Side-chain swaps in a minibinder for a phosphopantetheine-binding protein

The target was a phosphopantetheine-binding protein from Flavobacterium psychroterrae.

Target sequence: QYVAPVTDLEIELVKIWQEVLGVETIGITDNFFELGGHSLSATVVINKIMKSLNIEISLRDFLFKNDIRGIAEVISEREWLTTEVSFKNEIII

Starting binder sequence: SIFAEVYQFFEEIDEDDLEEGEKKAKKLRKKLKKKFEEVKEEKAKKKGKKTPEEAEELAELEDEEVILLANLIALEIKLKKIAKKKKAKQ

Modelled complex:
Amino acid sequence: QYVAPVTDLEIELVKIWQEVLGVETIGITDNFFELGGHSLSATVVINKIMKSLNIEISLRDFLFKNDIRGIAEVISEREWLTTEVSFKNEIII
Amino acid sequence: SIFAEVYQFFEEIDEDDLEEGEKKAKKLRKKLKKKFEEVKEEKAKKKGKKTPEEAEELAELEDEEVILLANLIALEIKLKKIAKKKKAKQ
């Protein structure tokens, strides 16, 4: 039931969600909205993720992936895509 | 605005007054459902219109729809929790 964060990304996301939601214990499979989240608190989390990780996450991402494990997957996928584009640009002049 | 009302509800809810909390949540849910249907109707009117201005207006409606849905989910969860607490107090 409780699934502890393992990766550095998951640990950082737990910290962000704790700050915004005011909840002491958050598992990476806990539903954001079940923890008391709503559209505005999700926006605060999105902004903190942009500031901390420089990655853009949308409210639609929160509706589709409503827990930290899911959001971490989105972040990792987009981080991979950003790296891929930068690498191609450095080669192709 | 209705989104300010939702924020204020979650910030100011008295967890010990279940009847007032339920009444306020149901009232907000009704307002949000009404606005959600209005947004859906406005989107339908703009479907197929493709000027840059019209495309921007449609995108704003789509963003509003997502916000409304997120808040409706939050209210449904709160209402279910209130109902569970009321049953536990019986």
């Amino acid at each position: 039931q409780y699934v502890a964060p393992v990766t550095d990304l998951e640990i950082e996301l737990v910290k962000i969600w704790q700050e915004v939601l005011g909840v002491e214990t958050i598992g990476i499979t806990d539903n954001f909205f079940e923890l008391g989240g709503h559209s505005l608190s999700a926006t605060v989390v999105i902004n903190k993720i942009m500031k901390s990780l420089n990655i853009e996450i949308s409210l639609r991402d929160f509706l589709f992936k409503n827990d930290i494990r899911g959001i971490a997957e989105v972040i990792s996928e987009r981080e991979w895509l950003t790296t891929e584009v930068s690498f191609k640009n450095e080669i192709i002049i | 605005s209705i989104f300010a009302e939702v924020y204020q509800f979650f910030e100011e809810i008295d967890e010990d007054d279940l009847e007032e909390g339920e009444k306020k949540a149901k009232k907000l849910r009704k307002k949000l459902k009404k606005k959600f249907e209005e947004v859906k109707e406005e989107k339908a009117k703009k479907k197929g219109k493709k000027t840059p201005e019209e495309a921007e207006e449609l995108a704003e409606l789509e963003d509003e729809e997502v916000i409304l849905l997120a808040n409706l989910i939050a209210l449904e969860i709160k209402l279910k929790k209130i109902a569970k607490k009321k049953k536990a107090k019986q």

All structures and binding effects described here were predicted by computation rather than measured at the bench.

1. The first mutant carried V66A in the binder's third helix, where valine had rested against target L59, R60 and L63. Predicted binding was far weaker, and the starting design was retained. The mutant could not be placed reliably on the target. Removing two methyl groups probably cost nonpolar contact that this interface needed.

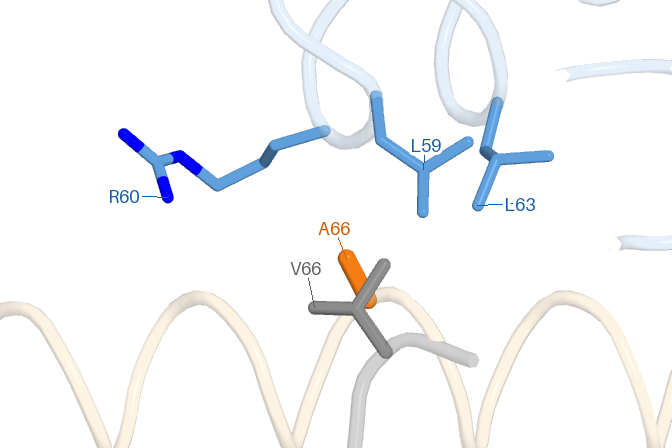
V66A beside target L59, R60 and L63, with the old side chain in gray, the new one in orange and target residues in blue. Only one of the repeated predictions is pictured each time, with dashes for its possible hydrogen bonds; the text follows the consensus of the predictions, so the two can differ.

2. N71Q lengthened an amide in the third helix that had hydrogen-bonded to both the backbone and the side chain of target S39. The mutant came out far behind in the prediction and was dropped. Its binding geometry was uncertain, but the extra methylene may have pushed the amide out of register with its partners.

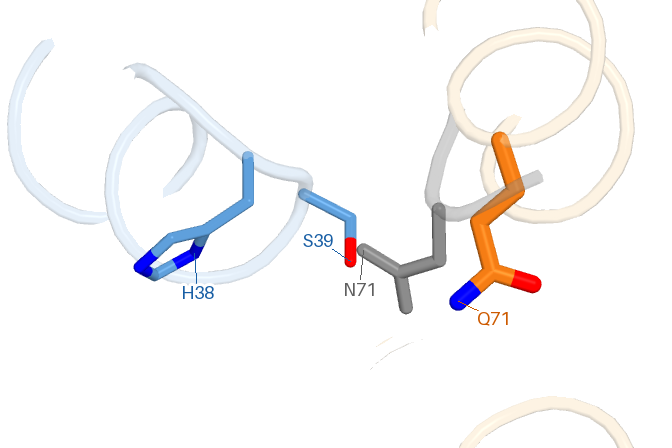
N71Q with target H38 and S39.

3. F10Y added a hydroxyl to a ring in the binder's first helix that had lain against target H38. The swap was predicted to be strongly deleterious to the starting design and was not adopted. No dependable model of the complex emerged, so contacts could not explain the loss.

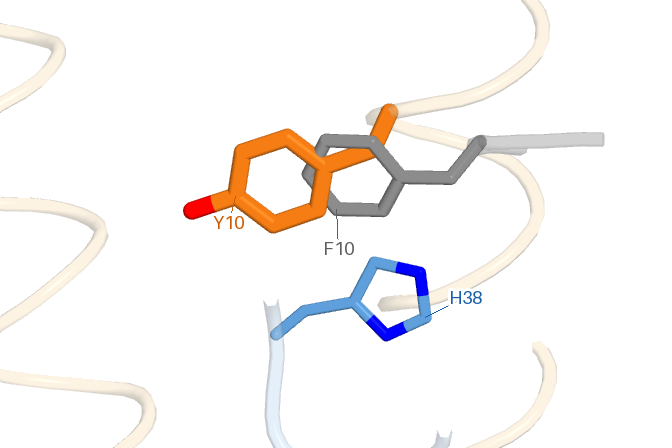
F10Y next to target H38.

4. A70Y replaced a third-helix alanine that had nestled among target F33, S39 and L59. This mutant underperformed the starting design in silico, and alanine stayed. The position of the binder was left unresolved. A phenol ring was probably too bulky for a space that had held a methyl group.

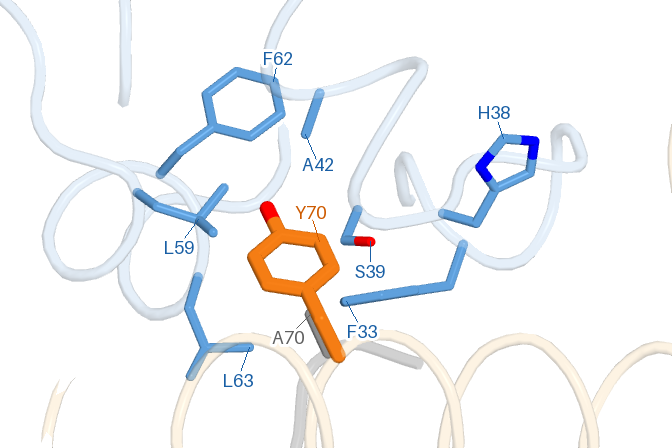
A70Y among target residues including F33, S39, L59 and L63.

5. N71T put threonine in place of the asparagine that hydrogen-bonded to target S39. The mutant was expected to be a much weaker binder and was set aside. It had no well-defined placement on the target. Threonine can form hydrogen bonds, but its short, branched side chain may not have reached the same partners.

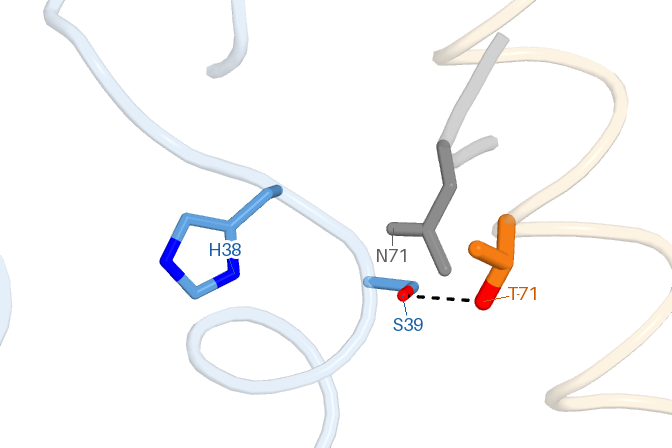
N71T near target H38 and S39.

6. I67M exchanged a third-helix isoleucine, which had touched target L59, for an unbranched nonpolar residue. Predicted binding was stronger, and this mutant became the best design so far. Methionine kept the L59 contact and also reached target S39, while binder N71 now packed against that serine besides hydrogen-bonding to it. The longer, more flexible chain probably allowed a closer fit.

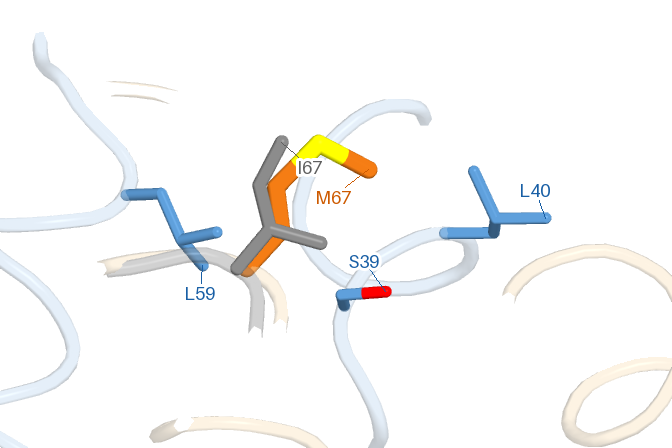
I67M with target S39, L40 and L59.

7. E62F, made on the I67M design, replaced a third-helix glutamate that had only grazed target R60. The mutant fell far behind in the prediction, so glutamate was kept. No trustworthy arrangement of the pair was found. The swap may have removed a longer-range attraction to the arginine, or left a greasy ring exposed at the interface edge.

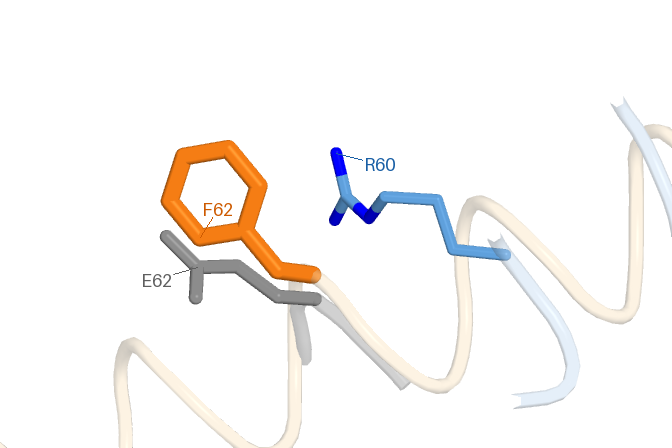
E62F beside target R60.

8. F3H changed a first-helix phenylalanine that had made only glancing contact with target S39 and L40. The swap was predicted to be beneficial and joined I67M in the best design so far. Histidine settled against target L40. Its smaller, more polar ring may have suited this spot better while still offering a flat packing surface.

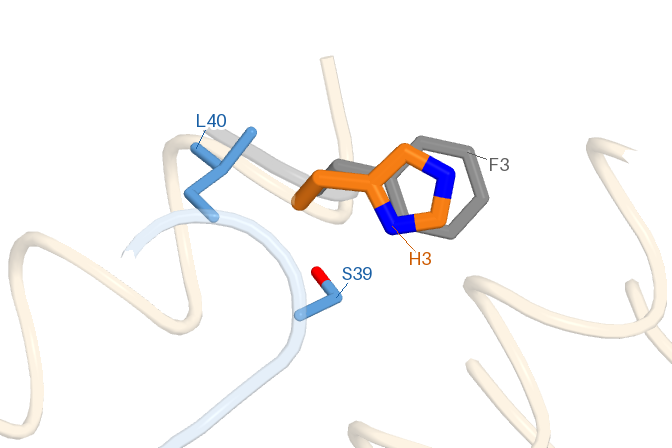
F3H with target S39 and L40.

9. V66A was next made on the F3H/I67M design, whose valine touched target L59, R60 and L63. Here it was predicted to be roughly neutral and was not carried forward. Alanine contacted only L59. The contrast with the first mutant suggested that gains elsewhere had made the interface less dependent on this valine.

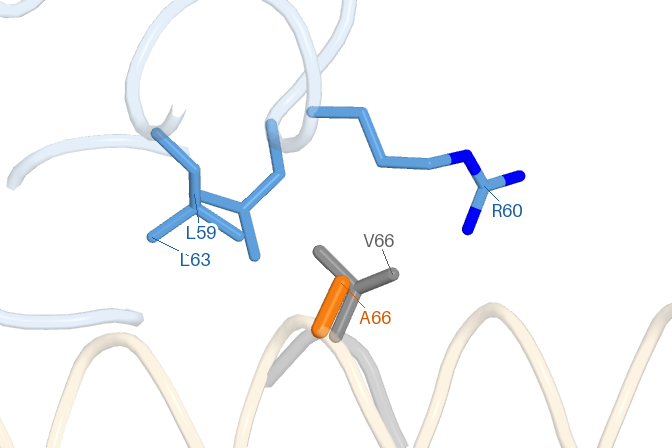
V66A in the F3H/I67M design, with target L59, R60 and L63.

10. F10Y was also made on the F3H/I67M design, where the phenylalanine still lay against target H38. The mutant came out ahead in the prediction, making F3H/F10Y/I67M the best design so far. Tyrosine preserved the H38 contact and extended to G36 in the same target loop. Since this swap had been strongly unfavorable in the starting design, its extra reach probably helped only once the binder was better seated.

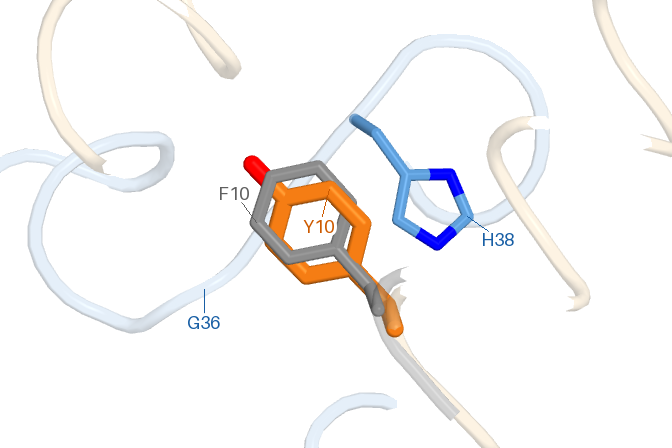
F10Y alongside target G36 and H38.

11. V66A was then applied to the F3H/F10Y/I67M design, again trimming the valine that met target L59, R60 and L63. Predicted binding was essentially unchanged, and valine remained. Alanine touched L59 and R60 but not L63, a contact that appeared dispensable in this setting.

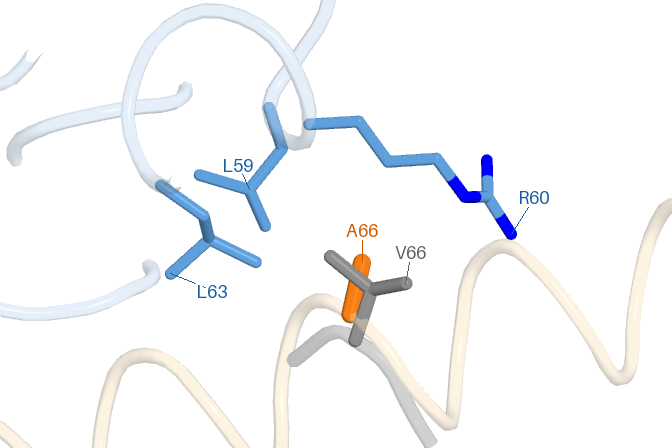
V66A in the F3H/F10Y/I67M design, with target L59, R60 and L63.

12. N71M substituted a nonpolar chain for the asparagine that both packed against and hydrogen-bonded to target S39. The mutant underperformed the best design so far by a wide margin in silico and was discarded. Its binding mode could not be established. Methionine cannot reproduce an amide's hydrogen bonds, which likely accounted for the loss.

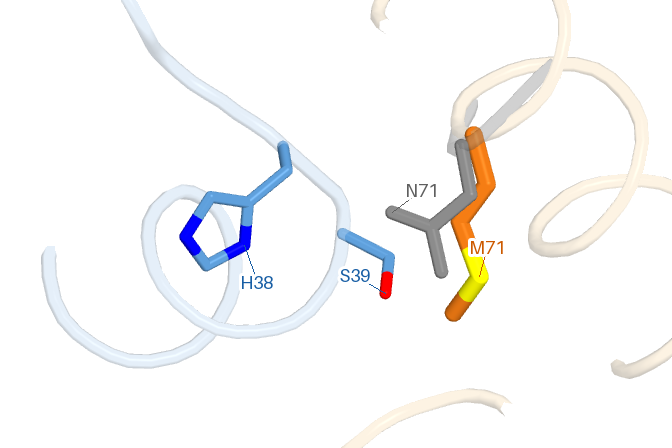
N71M overlaid on the earlier design's pose, with target H38 and S39.

13. H3Q replaced the binder histidine resting on target L40 with a flexible amide. Predicted binding was much weaker, so histidine was retained. Glutamine still touched L40 and even gained a hydrogen bond to target S39. However, binder V6 and Y7 lost contact with target H38, and binder Y10 with target G36. The swap may have shifted the first helix away from the loop, at a cost that the new bond did not repay.

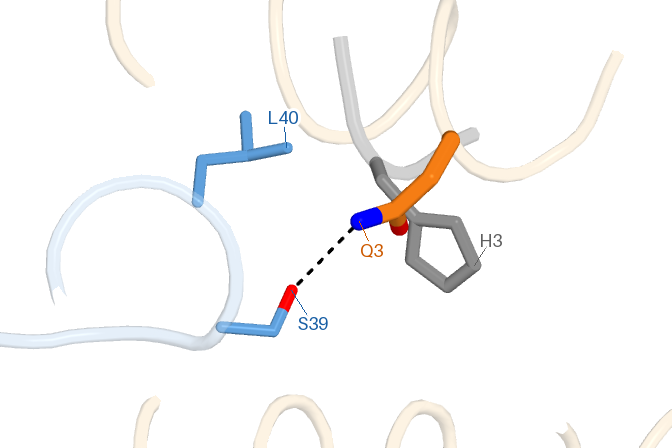
H3Q near target S39 and L40.

14. N71D turned the amide bonded to target S39 into a carboxylate of nearly the same shape. The mutant was expected to be a stronger binder and became the best design so far. Aspartate kept the packing and the hydrogen bonds to the serine's backbone and side chain, so the contacts alone did not explain the gain. S39 lay at the start of a target helix, where free backbone NH groups often favor a negative charge, and this may have strengthened the existing interaction.

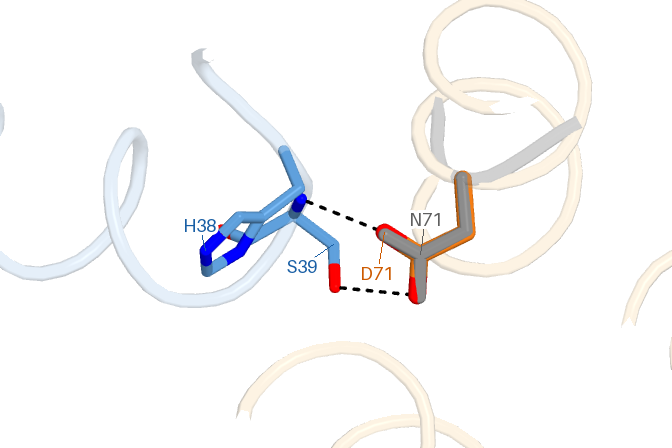
N71D beside target H38 and S39.

15. V66I added a carbon to the valine lying against target L59, R60 and L63. The mutant came out about level in the prediction and was not kept. Isoleucine met the same residues, suggesting that this patch had room for a slightly larger side chain but gained little from it.

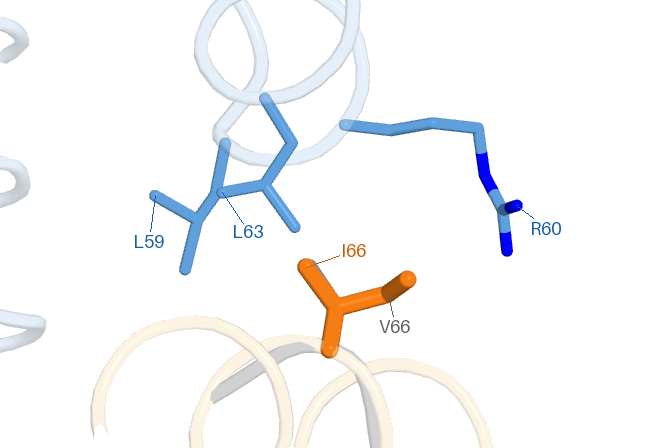
V66I with target L59, R60 and L63.

16. D71H put an imidazole ring in place of the carboxylate that hydrogen-bonded to the backbone and side chain of target S39. The swap was predicted to be highly deleterious, and aspartate stayed. Histidine still touched the serine and bonded to its side chain, but the backbone bond was gone. Binder A70, A74 and K81 gained packing against target L63, F33 and E34, respectively, whereas binder H3 left target L40, and binder V6 and Y7 left target H38. The larger ring probably tilted the binder, lifting its first helix.

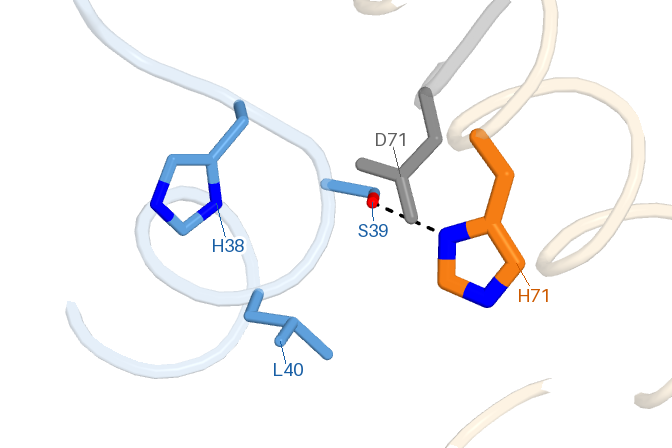
D71H among target H38, S39 and L40.

The best design overall was F3H/F10Y/I67M/N71D. It far outperformed the starting design in silico, and its interface was modelled with confidence.

Final binder sequence: SIHAEVYQFYEEIDEDDLEEGEKKAKKLRKKLKKKFEEVKEEKAKKKGKKTPEEAEELAELEDEEVMLLADLIALEIKLKKIAKKKKAKQ

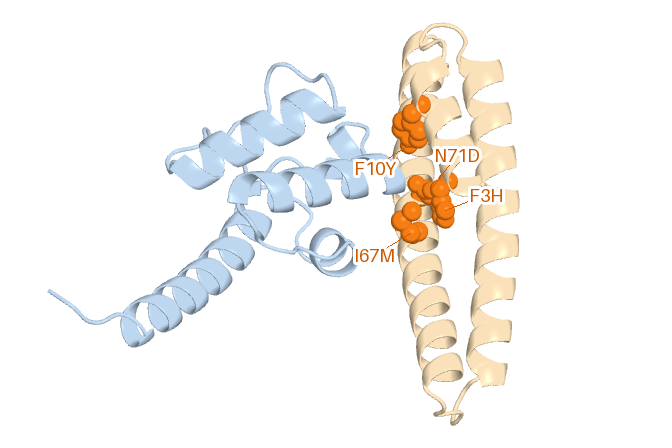
The whole final complex, with the target in pale blue, the binder in pale orange and side chains that differ from the start as orange spheres.

The predictions favored, above all, a short hydrogen-bond acceptor at binder position 71, facing the backbone and side chain of target S39. Aspartate did best and asparagine served, whereas glutamine, threonine, methionine and histidine all gave much weaker predicted binding.

Around this anchor, the favored third helix was mostly nonpolar. A flexible M67 spanned target S39 and L59, and a small A70 fitted against target F33 and S39. Position 66 accepted alanine, valine or isoleucine in the improved designs, although alanine was costly at the start. Binder L69, I73, A74 and I77 added packing, and binder K81 formed a salt bridge with target E34, but these positions were never varied.

On the first helix, the predictions favored histidine at position 3 against target L40 and, once H3 and M67 were present, tyrosine at position 10 against target G36 and H38. They argued against a bulky ring at position 70, phenylalanine in place of the peripheral E62, and swaps that drew binder V6 and Y7 off target H38, even when new contacts formed elsewhere.